Researcher: The target is a hemerythrin HHE cation binding domain-containing protein from Hyphomicrobiales, and the binder is a nanobody.

Target sequence: MSTSARQGAGSGGDGSGPACENPAACPIETGCIGGRYLPCIDVVRAHEHKLKVCDALEAIADDLPSRVDRLQCLVVASYLVPLLRECHRFEEETVFPAYARSRGTGAVLDRLKGEHLIDEGAADDLTDLLLQTGRGRPIENPEAFGYMLRAFFESARRHVAFERDHVLPAIIACRGGAEAG

Starting nanobody, numbered sequentially: QVQLQESGGGLVQPGSSLRLSCAASGFTFSDYNMHWVRQAPGKGPEWVSIILYIDDVTNYATSVKGRFSISRDNPSKTLYLQMNSLRPEDSAVYYCARARFPYRSGGKIYAEYDYRGQGTQVTVSS

Predicted starting complex, target first:
């Protein structure tokens, strides 16, 4: 099994950071033009990170009855809440204002911010259980733990899908239609 | 501002040992998982090791397991990599990196990071 490493974008470096070091990993063809950092690239990377955490949580849930990987539980516990809060802060500080310039403020953004708070609260609860499991404590109710894991990652996936379907197009269209203002 | 500075590399013979250091500043070091990553000429970055801030739990790439040892000293904000039984294939620029969530894709493990240092060169040759 080979291993590789890759630099995440977003919160790194100074203003000239490594933007588009890996253009092939950007699913949106807006790219880094002239070294400029584009919000749609950051949204894609924030979504990618959330979905990877969801995949890791699903793997834990699939293994719960008897095959819990204690190291994996500790790895996820160490990242889950910090990653969510970083992604949500980025969206609320950069992405949602860009959406608001195109579509105004209102129920969509209020709903999305509410989902962020709910997901962060659920992640706190999951982190406690992941830590106990990773430290070798018995899992008192594996079925309930599995249900909590699945409820979380399915909700997070739906949240990302909604943002991709409804938020990204509005931001992209705003950039493409900048002359309208 | 996050800064990471690696040191301790050099030119050594096969079978030798080296200890790399990474001085960290500009963030709460004890709150972050840390990677060692290396990159050989003409190759992509390769993950070497992680140390978690939770209980200082460690893990290693298969190619270095048993030979390399990662550790940290939170009071001095310093990350270490002890490299024993060095081989020519260990020759690379070694970077310490502030970890992001590792993931698996296509049978490969990808170790993501948001910041890394400028690196320190390790060359193992006879």
């Amino acid at each position: 099994m080979s291993t590789s490493a890759r630099q995440g974008a977003g919160s790194g470096g100074d203003g000239s950071g490594p933007a588009c070091e890996n253009p092939a990993a950007c699913p949106i063809e807006t790219g880094c033009i002239g070294g400029r950092y584009l919000p749609c690239i950051d949204v894609v990377r924030a979504h990618e990170h959330k979905l990877k955490v969801c995949d890791a949580l699903e793997a834990i849930a699939d293994d719960l009855p008897s095959r819990v990987d204690r190291l994996q539980c500790l790895v996820v516990a160490s990242y889950l809440v910090p990653l969510l809060r970083e992604c949500h802060r980025f969206e609320e500080e950069t992405v949602f204002p860009a959406y608001a310039r195109s579509r105004g403020t209102g129920a969509v953004l209020d709903r999305l911010k509410g989902e962020h708070l709910i997901d962060e609260g659920a992640a706190d609860d999951l982190t406690d259980l992941l830590l106990q499991t990773g430290r070798g404590r018995p899992i008192e109710n594996p079925e309930a733990f599995g249900y909590m894991l699945r409820a979380f990652f399915e909700s997070a996936r739906r949240h990302v899908a909604f943002e991709r379907d409804h938020v990204l197009p509005a931001i992209i269209a705003c950039r493409g239609g900048a002359e309208a203002g | 501002q996050v800064q990471l500075q690696e040191s301790g590399g050099g030119l050594v013979q096969p079978g030798s040992s080296l200890r790399l250091s990474c001085a960290a500043s500009g963030f709460t070091f004890s709150d972050y998982n840390m990677h060692w990553v290396r990159q050989a000429p003409g190759k992509g970055p390769e993950w070497v090791s992680i140390i978690l801030y939770i209980d200082d739990v460690t893990n290693y790439a298969t190619s270095v397991k048993g030979r390399f040892s990662i550790s940290r000293d939170n009071p001095s904000k310093t990350l270490y990599l002890q490299m024993n039984s060095l081989r020519p294939e260990d020759s690379a620029v070694y970077y310490c990196a502030r970890a992001r969530f590792p993931y698996r894709s296509g049978g490969k493990i990808y170790a993501e990071y948001d910041y890394r240092g400028q690196g320190t060169q390790v060359t193992v040759s006879s």

Where is the site?

Modeller: It is mostly helical, with target Leu71, Leu74, Val75, Ser78 and Tyr79 alongside charged residues such as Lys52, Glu86 and Arg135. All structures and binding effects here are computed, not measured.

Researcher: With that nanobody as the baseline, what does the CDR1 mutation N33I do?

Modeller: Binder Asn33 hydrogen-bonds to target Ser78 and rests against Tyr79. With isoleucine, predicted affinity falls. No reliable pose emerges, but losing the hydrogen-bonding amide is a plausible cause.

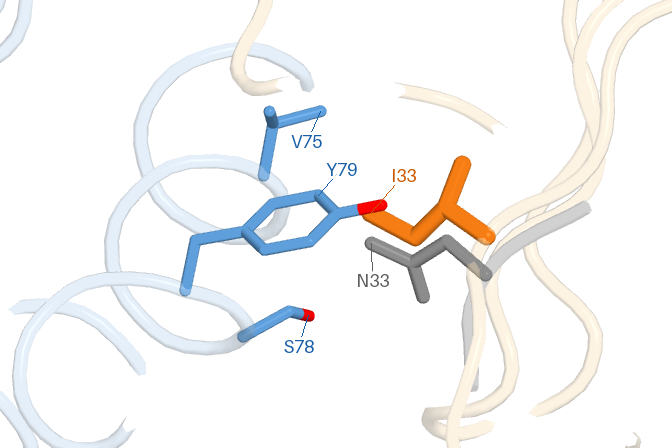
N33I near target Val75, Ser78 and Tyr79, with the old side chain gray, the new one orange and target residues blue. Throughout, dashed lines are the polar contacts of just the one model drawn; some don't hold up in repeat predictions, and the text doesn't count them.

Researcher: And D55E, in CDR2?

Modeller: Binder Asp55 forms a salt bridge with target Arg135. The calculation strongly disfavors glutamate and cannot place the variant with confidence. Since the charge is unchanged, the extra length may be at fault.

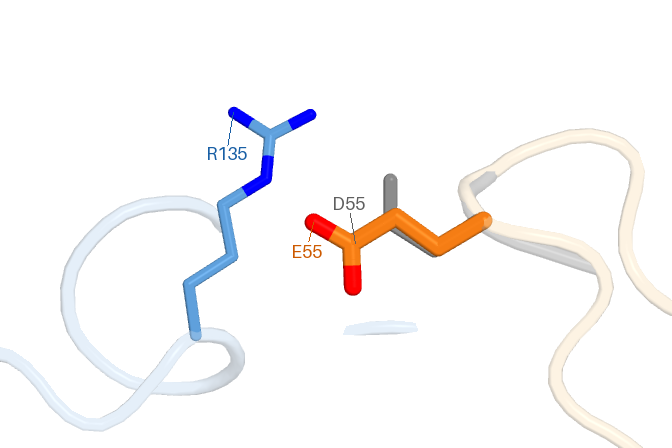
D55E laid onto the baseline pose, beside target Arg135.

Researcher: What if D55T replaces that same bridging aspartate?

Modeller: That is expected to reduce affinity. The pose is uncertain, but neutral threonine cannot form the salt bridge, which may explain it.

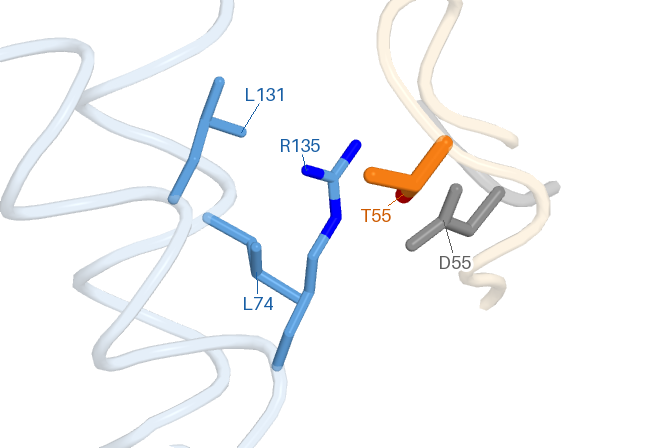
D55T with target Leu74, Leu131 and Arg135.

Researcher: How does A111R fare in CDR3?

Modeller: Binder Ala111 only grazes target Arg6. Predicted affinity falls sharply, with no dependable pose. A bulky cation might crowd the interface or repel that arginine.

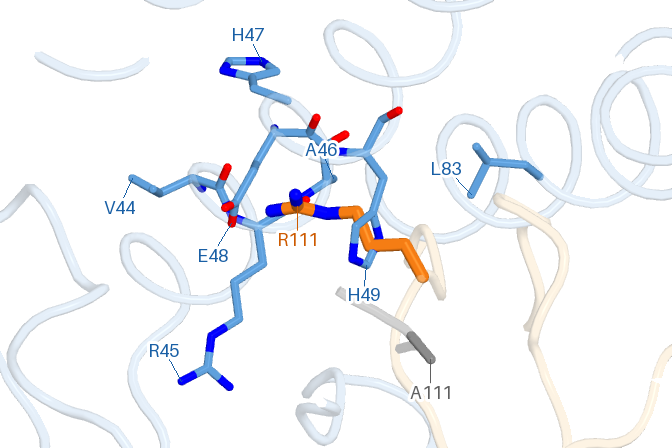
A111R laid onto the baseline pose, with target residues including Arg45, Glu48 and His49.

Researcher: What about Y53S, in CDR2?

Modeller: Binder Tyr53 lies against target Ser78 and hydrogen-bonds to its backbone. Serine is disfavored by the calculation. The geometry is unresolved, though serine is probably too short to keep those contacts.

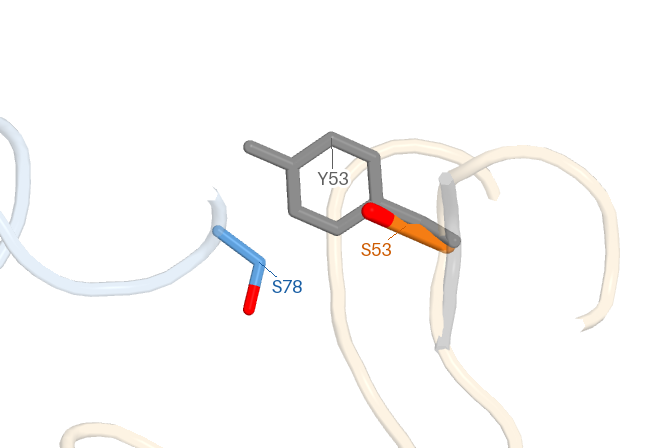
Y53S laid onto the baseline pose, beside target Ser78.

Researcher: And Y103Q, in CDR3?

Modeller: Binder Tyr103 leans on target Lys52. Glutamine is expected to reduce affinity greatly. There is no trustworthy pose, but a ring may cover lysine's hydrocarbon stem better than an amide does.

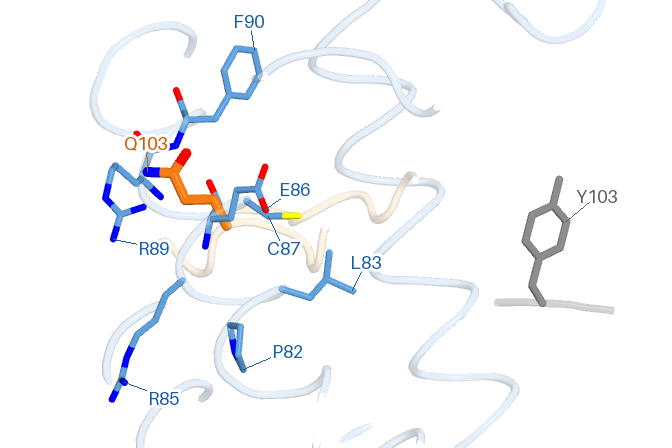
Y103Q laid onto the baseline pose, with target residues including Leu83, Glu86 and Phe90.

Researcher: What happens with K108N?

Modeller: Binder Lys108, in CDR3, just brushes target Ser2. Predicted affinity rises, and this variant becomes the baseline. Asn108 has no lasting target contact, but the pose shifts: binder Arg104 now meets target Leu71, while binder Asn33 and Tyr113 lose their packing against target Tyr79 and Gln7, respectively. The benefit may be indirect, through the loop's placement.

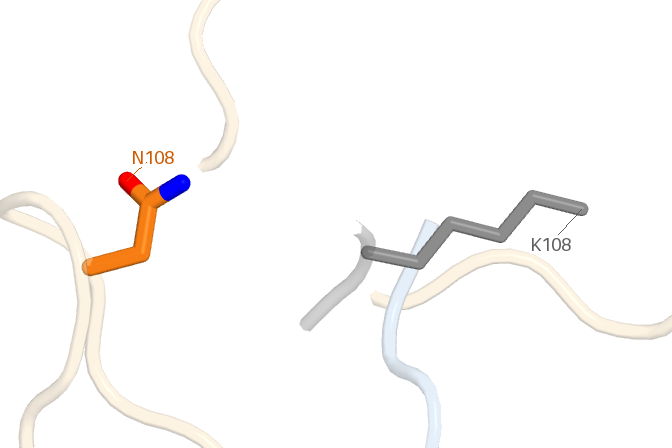
K108N with the old binder laid onto the new pose and no target residue near enough to draw.

Researcher: And P102A, in the same loop?

Modeller: Binder Pro102 sits against target Val75 and Tyr79. Alanine is strongly favored by the calculation and joins K108N in the baseline. It keeps only the Tyr79 contact. In the shifted pose, binder Asn33 and His35 both hydrogen-bond to that tyrosine, and Asn33 packs against it again, although binder Glu112 loses its hydrogen bond to target His49. Removing the rigid proline may let the loops settle around target Tyr79.

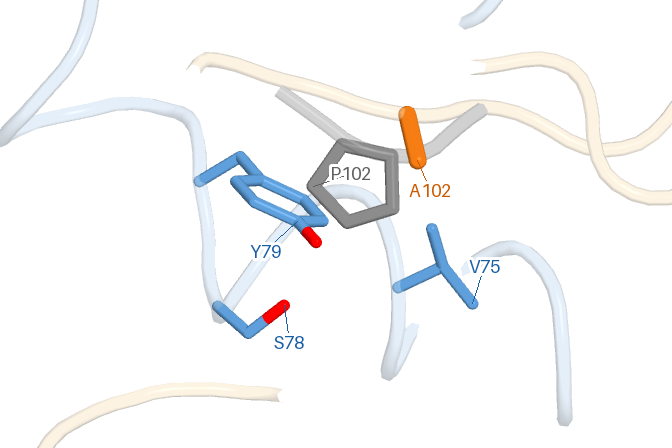
P102A with target Val75, Ser78 and Tyr79.

Researcher: What does R104F do?

Modeller: Binder Arg104, in CDR3, lies along target Asp69, Leu71 and Gln72, with a salt bridge to Asp69 and a backbone hydrogen bond to Gln72. Predicted affinity is about unchanged, so the baseline keeps arginine. As the pose adjusts, Phe104 retains the backbone bond and contacts target Leu71 and Val75, and binder Tyr103 reaches target Ala56. Nonpolar packing seems to offset the lost bridge.

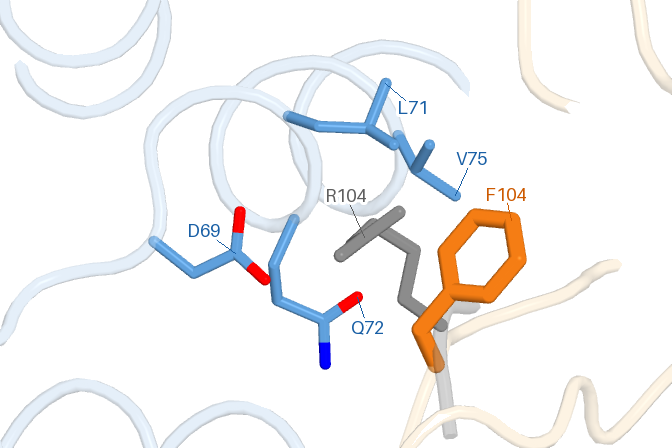
R104F with target Asp69, Leu71, Gln72 and Val75.

Researcher: And Y113L, further along CDR3?

Modeller: Binder Tyr113 has no persistent target contact in this baseline. With leucine, predicted affinity falls steeply, and no convincing pose appears. The contacts do not explain this.

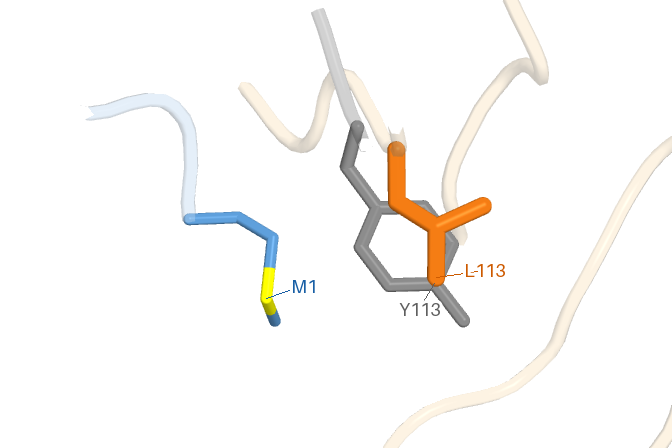
Y113L laid onto the baseline pose, near target Met1.

Researcher: How about V57L, in CDR2?

Modeller: Binder Val57 nestles against target Leu74. The mutation is expected to reduce affinity. The binder shifts and leucine only skims Leu74, suggesting that compact valine fits better.

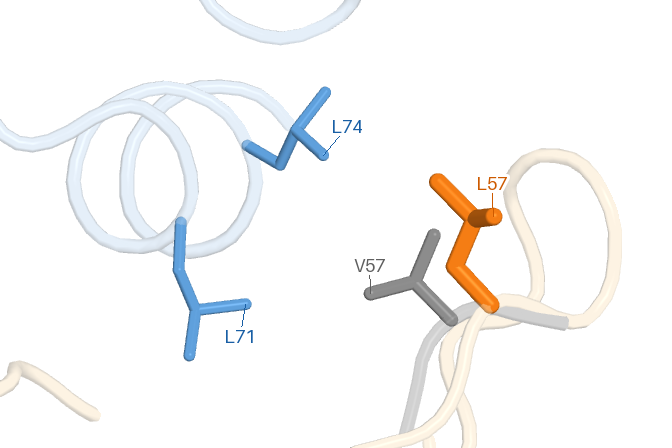
V57L with target Leu71 and Leu74.

Researcher: What about R104N, replacing the arginine that spans target Asp69, Leu71 and Gln72?

Modeller: The calculation disfavors it heavily. In an altered pose, Asn104 hydrogen-bonds to target Asp69 and keeps the Gln72 contacts, but loses both the salt bridge and Leu71. Unlike phenylalanine, it apparently offers too little nonpolar surface to compensate.

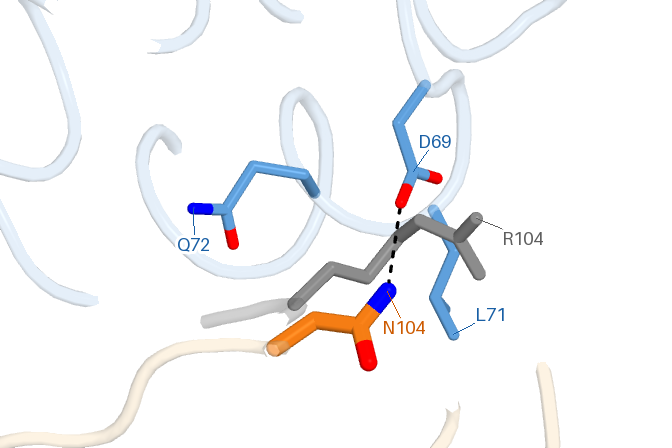
R104N with target Asp69, Leu71 and Gln72.

Researcher: And Y113R, at the tyrosine with no steady target partner?

Modeller: A large fall in affinity is predicted. The pose moves, Arg113 faintly touches target Ala25 and Pro27, and binder Tyr103 regains target Lys52. None of that accounts for the loss. Since leucine also fares badly, the tyrosine may support the shape of CDR3.

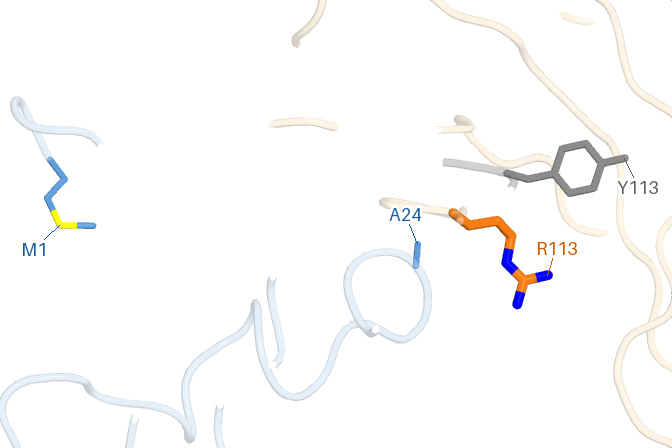
Y113R with target Met1 and Ala24.

Researcher: What does R100P change?

Modeller: Binder Arg100, in CDR3, forms a salt bridge with target Glu86. Predicted affinity holds roughly level, and the baseline stays. Pro100 rests on target His49 in a shifted pose. Binder Ala99 loses its packing against target Tyr79, while binder Glu112 leaves His49 and nears the like-charged target Glu48. Proline's new contact or its rigidity may balance these costs.

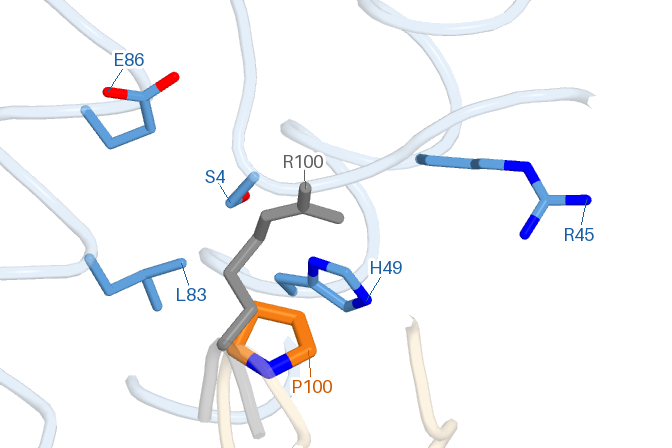
R100P with target Ser4, Arg45, His49, Leu83 and Glu86.

Researcher: And D55P, at the aspartate paired with target Arg135?

Modeller: Proline there is expected to reduce affinity. It makes no stable target contact, and as the pose shifts, neighboring binder Ile54 loses target Ser78 and Leu131. The missing bridge and a disturbed CDR2 probably both contribute.

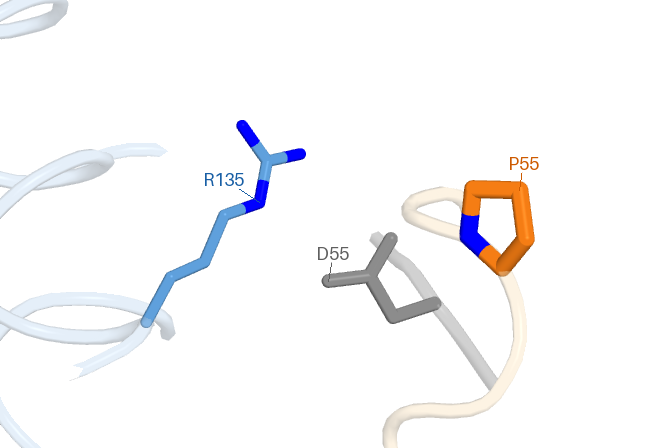
D55P beside target Arg135.

Researcher: Which design is best overall?

Modeller: The variant carrying K108N and P102A, which has a confidently modelled interface and is strongly favored over the start by the calculation.

Its sequence: QVQLQESGGGLVQPGSSLRLSCAASGFTFSDYNMHWVRQAPGKGPEWVSIILYIDDVTNYATSVKGRFSISRDNPSKTLYLQMNSLRPEDSAVYYCARARFAYRSGGNIYAEYDYRGQGTQVTVSS

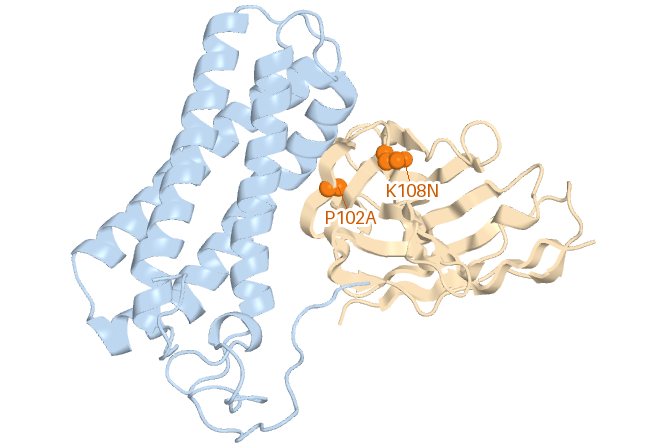
The whole complex, with the target pale blue, the binder pale orange and the K108N and P102A side chains as orange spheres.

Researcher: What does this target want from a binder?

Modeller: The predictions favor surrounding target Ser78 and Tyr79, with hydrogen bonds from binder Asn33 and His35 and packing from Tyr53, Ile54, Ala99, Phe101 and a small alanine at 102. The target's nonpolar patch suits binder Leu52 and a compact Val57 against Leu74, and a large side chain at 104, arginine or phenylalanine, against Leu71. Aspartate is the preferred partner at binder position 55 for target Arg135, whereas the salt bridge from binder Arg100 appears replaceable. Asparagine is favored over lysine at 108.

They disfavor isoleucine at 33, proline at 102, asparagine at 104, arginine at 111 and each replacement tried for binder Tyr53, Tyr103 and Tyr113, even though Tyr113 has no steady target contact in the best design.